Designing a minibinder against a Bacillaceae VOC family protein

The target is a VOC family protein from Bacillaceae: MAESLLGNRNINQLAFVVKDIEAANLAFTRLLGIKKAEPFLTGDSSVSKVTFRGVPTESQSKLAFLNTPTVQFELIEPDKNPGTMREFLDEVGEGIHHIAFDVDSIQKRLPIMEKNGYPALQTGEFTSSDGRYVYVDTLDDHKTLVELLEKVRSQE

The starting design is a minibinder of 94 residues: GEIEAIRETLDEIVDALTETKRLRDDGDADEDDLKAAKRRYFRLARALPKLSESPRVRRLLSMAYYRLALRILGGASEEEVDAYVESVLEAARR

Backbone model:
């Protein structure tokens, strides 16, 4: 089998950028037959340390996670600060923004992605989960962005 | 032509990032001025890869604005930044 740039074939998450998270939450939970997930606001920049195109931003989003047996649906309503979600919403509209994969190490995988022409678009940290993420610009070749997810405590 | 447009936009990106760093590091800077410098950078960075129809050059330019942001906000000297810009232009001509 050919070696993967990601080292992983398991889709963790499918994410949607929306204008109204309450409306989207209702629509998706009815579709899936599950209870509505309470939206929450991402941390401010001092905690989340979001960079967009390499530059720190104050971007925050309302998120809702809808779990299924196989993949998680993520609903994202961005604020008006610069960021990949806001840019997508303004330039493209509502829709699928990214697919997400758990990776062993962003430090290992991101240079591999960059070498193959897929640069980092947005980075951030998950303080509550002791993890970090990167949105990689794969749009031209894969027609959506790819998110690399790393848990800081993944060892031994 | 294309190379001239790329150089002009790279120069503007360097200016916007340099201003962003200056305002970030100035304890007395107006928050609105910092936001404006960042917004100018974001517009330029989005526009830079679109100056070329070559997939190779688009990817090169996407890496370029990202690496410029890291270098400049990380305190790289003007000489280091200028050398990097020249290397990007040389690679784009290929």
């Amino acid at each position: 089998m050919a070696e993967s740039l990601l080292g992983n074939r398991n889709i963790n998450q499918l994410a949607f950028v929306v204008k109204d998270i309450e409306a989207a939450n209702l629509a998706f939970t009815r579709l899936l037959g599950i209870k509505k997930a309470e939206p929450f606001l991402t941390g401010d920049s001092s905690v989340s340390k979001v960079t967009f195109r390499g530059v720190p931003t104050e971007s925050q989003s309302k998120l809702a996670f809808l779990n299924t047996p196989t993949v998680q649906f993520e609903l994202i309503e961005p604020d008006k600060n610069p960021g990949t979600m806001r840019e997508f919403l303004d330039e493209v509209g509502e829709g699928i923004h990214h697919i997400a994969f758990d990776v062993d190490s962003i430090q290992k995988r991101l240079p591999i992605m960059e070498k193959n022409g897929y640069p980092a678009l947005q980075t951030g940290e998950f303080t509550s989960s002791d993890g970090r993420y990167v949105y990689v610009d794969t749009l031209d070749d894969h027609k959506t962005l790819v998110e690399l997810l790393e848990k800081v405590r993944s060892q031994e | 032509g294309e190379i001239e447009a790329i150089r002009e936009t790279l120069d503007e990106i360097v200016d916007a990032l340099t201003e962003t760093k200056r305002l970030r590091d100035d304890g007395d800077a107006d928050e609105d001025d910092l936001k404006a410098a960042k917004r100018r950078y974001f517009r330029l960075a989005r526009a830079l890869p679109k100056l070329s129809e070559s997939p190779r050059v688009r990817r090169l330019l996407s890496m370029a604005y990202y690496r410029l942001a890291l270098r400049i906000l990380g305190g790289a000297s003007e000489e280091e930044v200028d050398a990097y810009v020249e290397s990007v232009l040389e690679a784009a001509r290929r």

The binder's helix 2 lies against a target loop running from F52 to P56 and reaches the target's P82, E87 and E91. Helix 3 touches the same loop and extends over the target's G117, P119 and A120 to the acidic E114 and D141. None of these binders has been made or assayed, so all structures and binding effects are predictions. Each mutant is compared with the parent sequence, the best design so far, and every substitution is in the binder.

The first mutant, V57I, enlarges a helix 3 valine that has no lasting contact with the target. It ranks worse, and no reliable bound arrangement emerges. The contacts do not explain why.

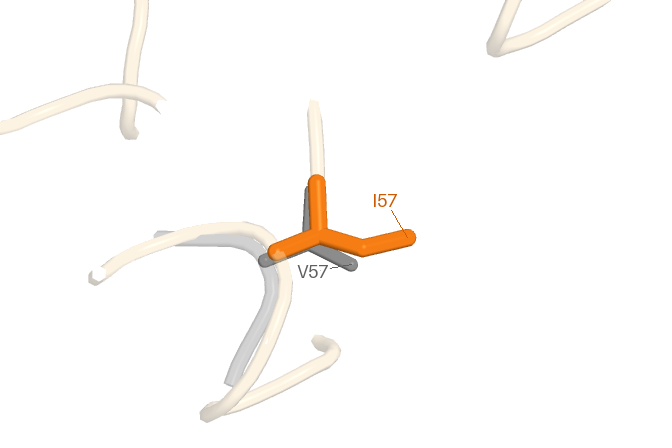
V57I, with the old side chain gray and the new one orange; target residues, blue in other close-ups, are too distant to appear. The close-ups each come from a single predicted structure, whose polar contacts are dashed; the text counts only contacts that most of the models share.

F42Y/L70Q changes a helix 2 phenylalanine resting against the target's F52, V55 and P82, along with a helix 3 leucine that makes no steady contact. Predicted binding is much stronger, and this becomes the parent sequence. Y42 keeps the ring's contacts and adds hydrogen bonds to the target backbone at V55 and P56, while Q70 stays unengaged. A hydroxyl that anchors the loop without sacrificing packing is a plausible reason, although neither substitution is tried alone.

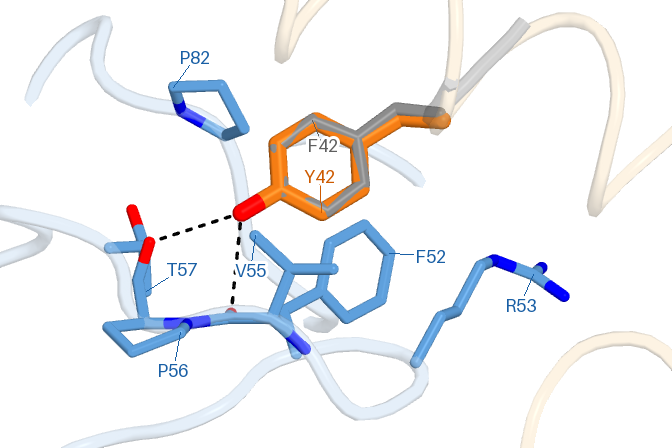
F42Y beside the target's F52, V55, P56 and P82.

R46Y replaces a helix 2 arginine that touches the target's R53, E87 and E91 and forms a salt bridge with E91. The mutant ranks better and is carried forward. Tyrosine lies against the same residues, without the salt bridge. It probably helps by keeping a broad contact surface while removing a positive charge from beside the target's R53.

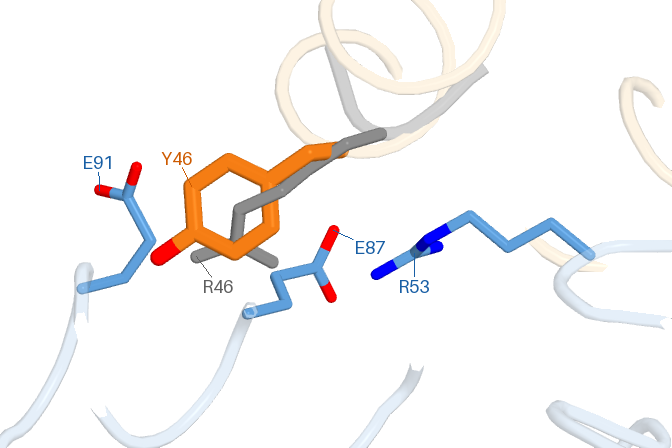
R46Y among the target's R53, E87 and E91.

In R39L/Y46V, that new tyrosine changes together with a helix 2 arginine lying against the target's P82. Predicted binding is far weaker. L39 only grazes P82, V46 scarcely reaches the target's R53 and E87, and the binder's R58 loses a salt bridge to the target's D140. Both replacements may be too short, though their effects cannot be separated.

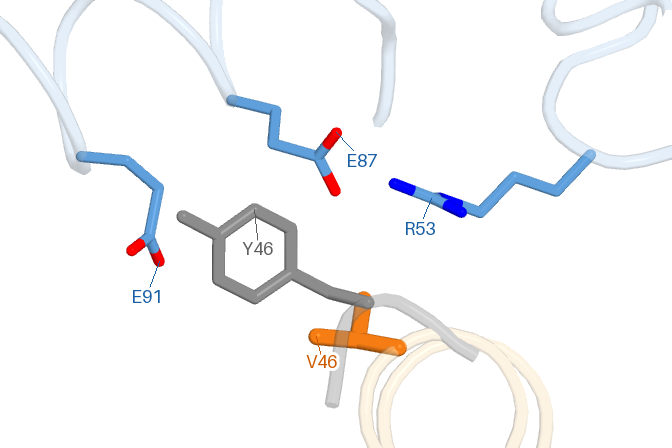
Y46V with the target's R53, E87 and E91.

R67Y/A69Q alters helix 3, where R67 pairs with the target's E114 and A69 sits against the target's G54. This mutant ranks far worse and has no dependable placement on the target. Losing the charge pair could be responsible, as could forcing glutamine into a space suited to a methyl group.

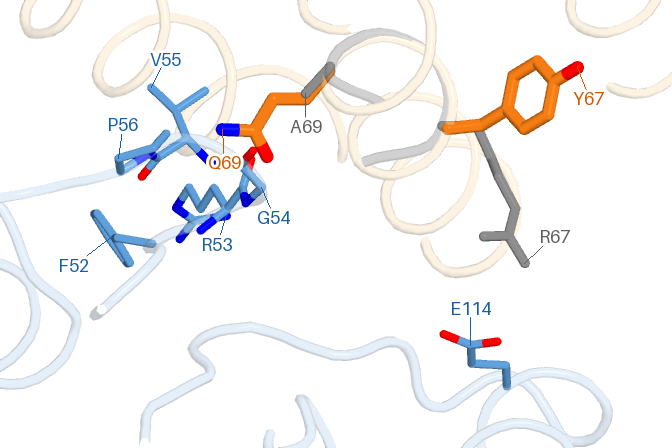
R67Y/A69Q overlaid on the parent's pose, with the target's F52 to P56 and E114.

Y41H exchanges a helix 2 tyrosine that contacts the target's R53 and V55 and hydrogen bonds to the R53 backbone. The result is much weaker predicted binding, with the binder's position left uncertain. Histidine is shorter and likely cannot supply both the packing and the reach to that backbone.

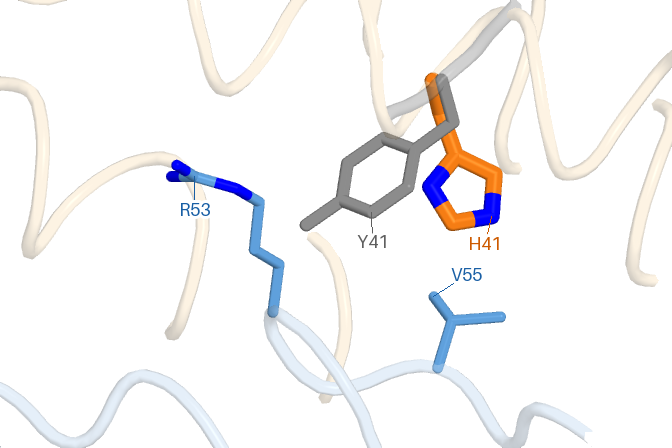
Y41H overlaid on the parent's pose, near the target's R53 and V55.

A45M lengthens a helix 2 alanine that only brushes the target's R53. It ranks far below the parent sequence, and no convincing complex is found. Methionine may crowd R53, around which several binder tyrosines already gather.

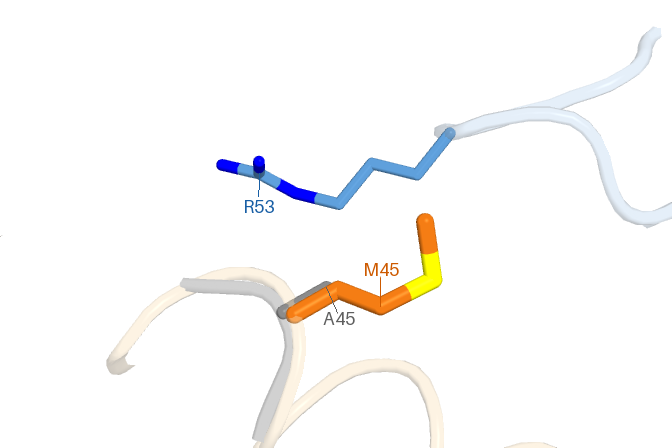
A45M overlaid on the parent's pose, beside the target's R53.

Y66F removes the hydroxyl from a helix 3 tyrosine touching the target's R53, G54 and A120. Predicted binding weakens sharply. The binder shifts, placing F66 against the target's F52, P82, R86 and E87, and the binder's A69 leaves G54. Although Y66 shows no hydrogen bond to the target in the parent, its polar tip may help favor the original placement.

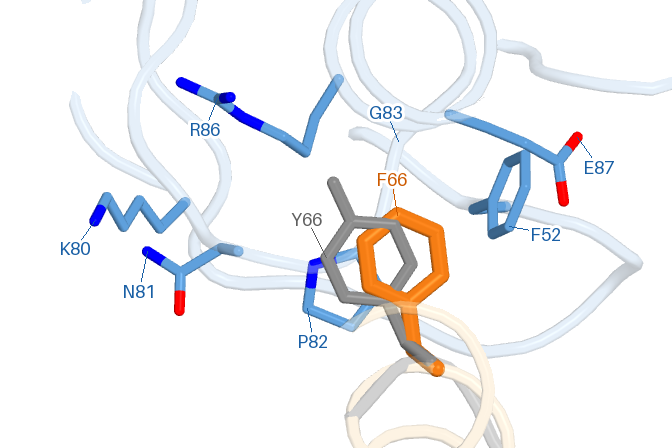
Y66F with the parent binder overlaid on the new pose, near target residues including F52, P82, R86 and E87.

Y42W/Y46D revisits helix 2, where Y42 packs and hydrogen bonds along the target's F52 to P56 loop and Y46 meets the target's R53, E87 and E91. The pair ranks far worse. W42 packs broadly but trades the backbone bonds at V55 and P56 for bonding at F52. D46 forms a salt bridge with R53 yet sits close to the negative E87 and E91. Repulsion there or the altered hydrogen bonding could outweigh the new contacts.

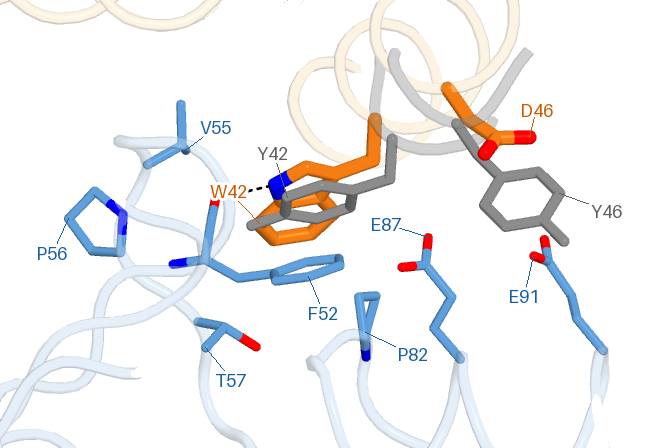
Y42W/Y46D with the target's F52, V55, P56, T57, P82, E87 and E91.

R59E reverses the charge of a helix 3 arginine that lies on the target's G117 and pairs with its D141. Binding is predicted to be much weaker, and the mutant cannot be placed with confidence. Glutamate presumably turns attraction to D141 into repulsion.

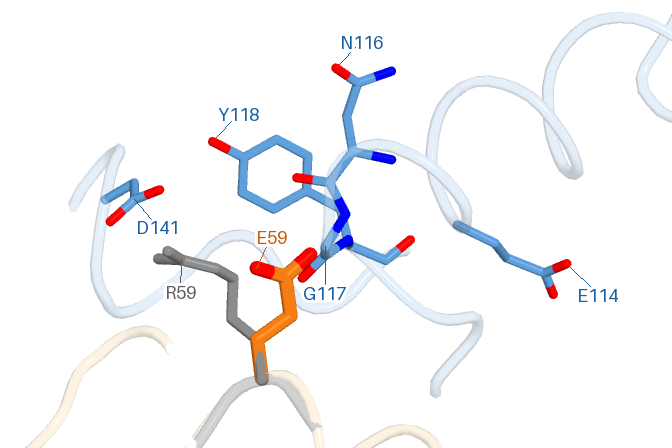
R59E overlaid on the parent's pose, near the target's E114, N116, G117, Y118 and D141.

S62D/R67I changes a helix 3 serine resting on the target's P119 and the arginine paired with the target's E114. It ranks much worse. D62 lies near the target's like-charged D137, and I67 finds no stable partner. The binder's R39, Y42 and R58 also lose their respective contacts with the target's P82, R53 and D140. Both substitutions make helix 3 less positive, which probably suits this acidic surface poorly.

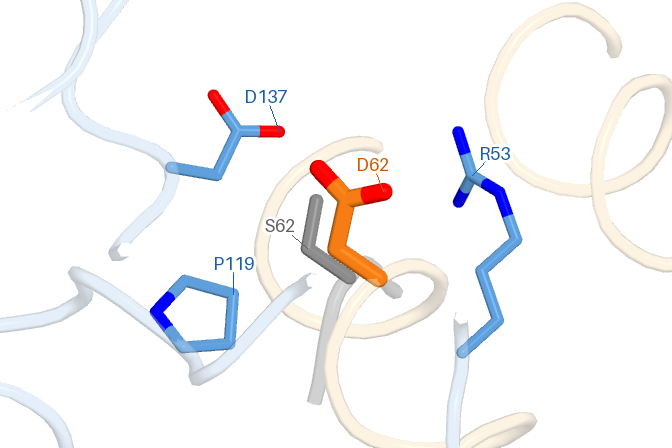
S62D with the target's R53, P119 and D137.

R67N changes only the arginine that pairs with the target's E114. Predicted binding is far weaker, with no trustworthy bound arrangement. This isolates position 67 and suggests that it needs a long, positive side chain, consistent with the mutants carrying tyrosine or isoleucine there.

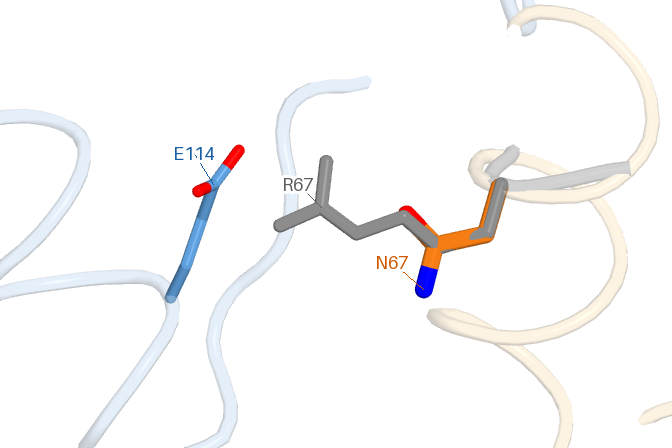
R67N overlaid on the parent's pose, beside the target's E114.

K38F replaces a helix 2 lysine that leans on the target's V55 and hydrogen bonds to the backbone of its P56. The mutant ranks far worse. F38 still touches V55 but cannot make that bond. The binder's Y42 loses its bond to V55, and A69 leaves the target's G54. This loosening along the loop seems to outweigh gains elsewhere, including a hydrogen bond from the binder's Y66 to the target's E114.

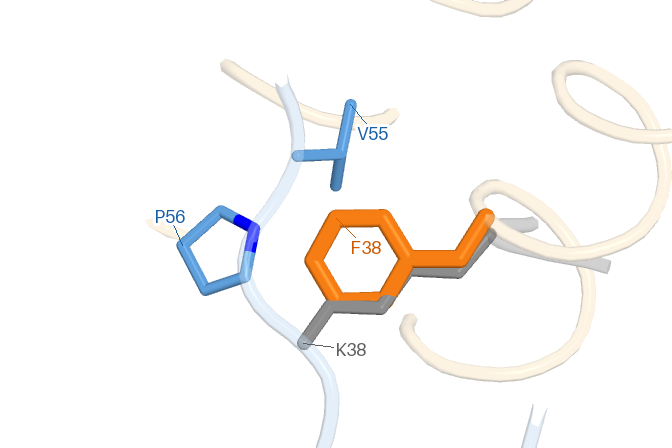
K38F beside the target's V55 and P56.

Y65R swaps out a helix 3 tyrosine that both packs against and hydrogen bonds to the target's R53. Much weaker binding is predicted. R65 gains a salt bridge to the target's D137 but brings positive charge close to R53. The binder's Y46 loses touch with R53, Y42 loses its bond to the target's P56, and Y66 trades the target's G54 for E114 and P119. The new charge pair apparently cannot repay the disturbance around R53.

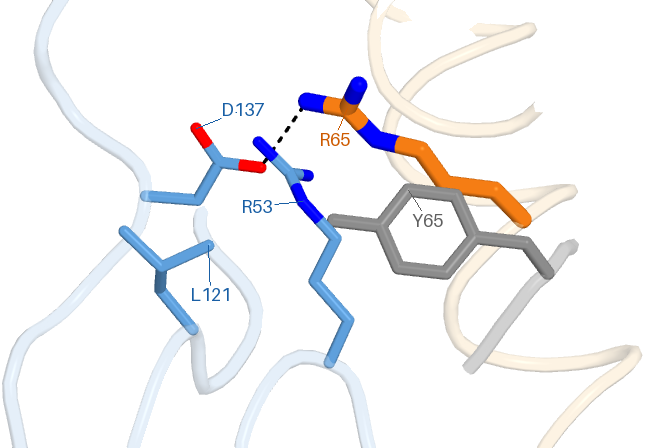
Y65R with the target's R53, L121 and D137.

L17W/R39I alters a helix 1 leucine that just reaches the target's V55 and the arginine lying against the target's P82. It ranks far worse and yields no well-defined complex. Tryptophan's bulk or isoleucine's shorter reach might be the cause.

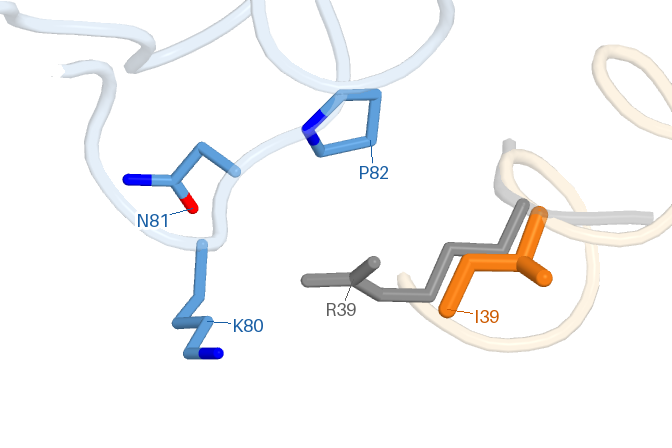
R39I near the target's K80, N81 and P82.

E53R reverses the charge of a binder loop residue with no persistent target contact. Predicted binding is stronger, and the substitution is kept. The new arginine makes no steady contact either. Elsewhere, the binder's M63 gains the target's G117, while Y66 leaves the target's G54 to pack against and hydrogen bond with E114. Similar contacts arise with K38F and Y65R, so they do not explain the gain by themselves. Longer-range attraction to the acidic target is one possibility.

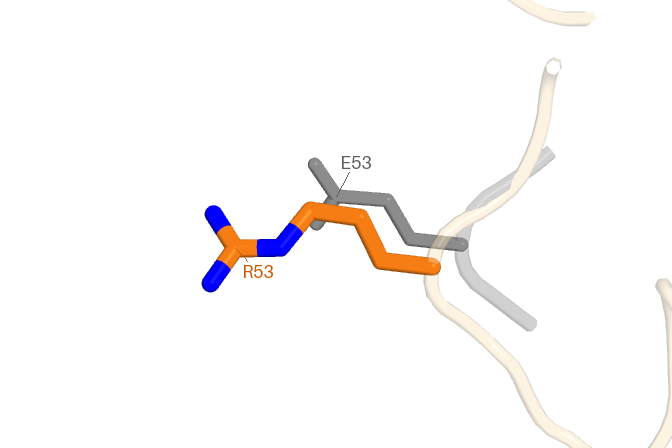
The binder's E53R, with no target residue near enough to be drawn.

The best design carries F42Y/R46Y/E53R/L70Q and ranks far better than the start, with a confidently predicted interface: GEIEAIRETLDEIVDALTETKRLRDDGDADEDDLKAAKRRYYRLAYALPKLSRSPRVRRLLSMAYYRLAQRILGGASEEEVDAYVESVLEAARR

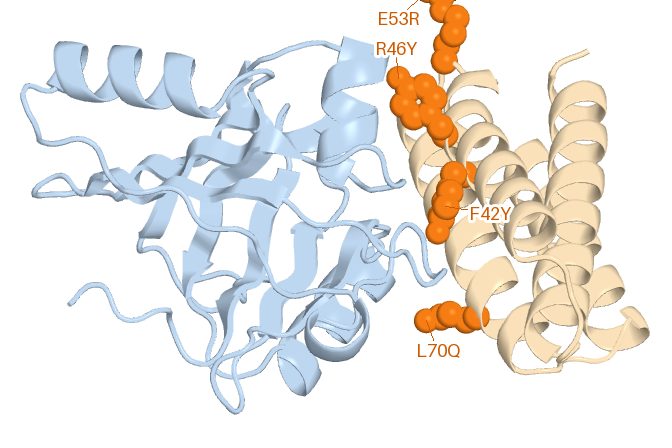
The final complex, with the target pale blue, the binder pale orange and side chains that differ from the start as orange spheres.

The predictions favor a binder that holds the target's F52 to P56 loop through both packing and backbone hydrogen bonds, supplied here by K38, Y41 and Y42. Beside the target's R53, they favor neutral tyrosines at binder positions 46 and 65. Because R53 has acidic neighbors, a charged side chain there can attract one residue while repelling another. Binder position 66 also prefers tyrosine to phenylalanine.

Along helix 3, the favored design presents R58, R59 and R67 to the target's D140, D141 and E114, with the clearest evidence for R59 and R67. It keeps alanine at binder position 45. The small S62 and A69 and the long R39 also look worth retaining, though they are changed only in double mutants. The predictions argue against acidic residues facing the target's acidic patches, added bulk where the helices approach the loop, and replacements that strip the polar tips from the interface lysine and tyrosines.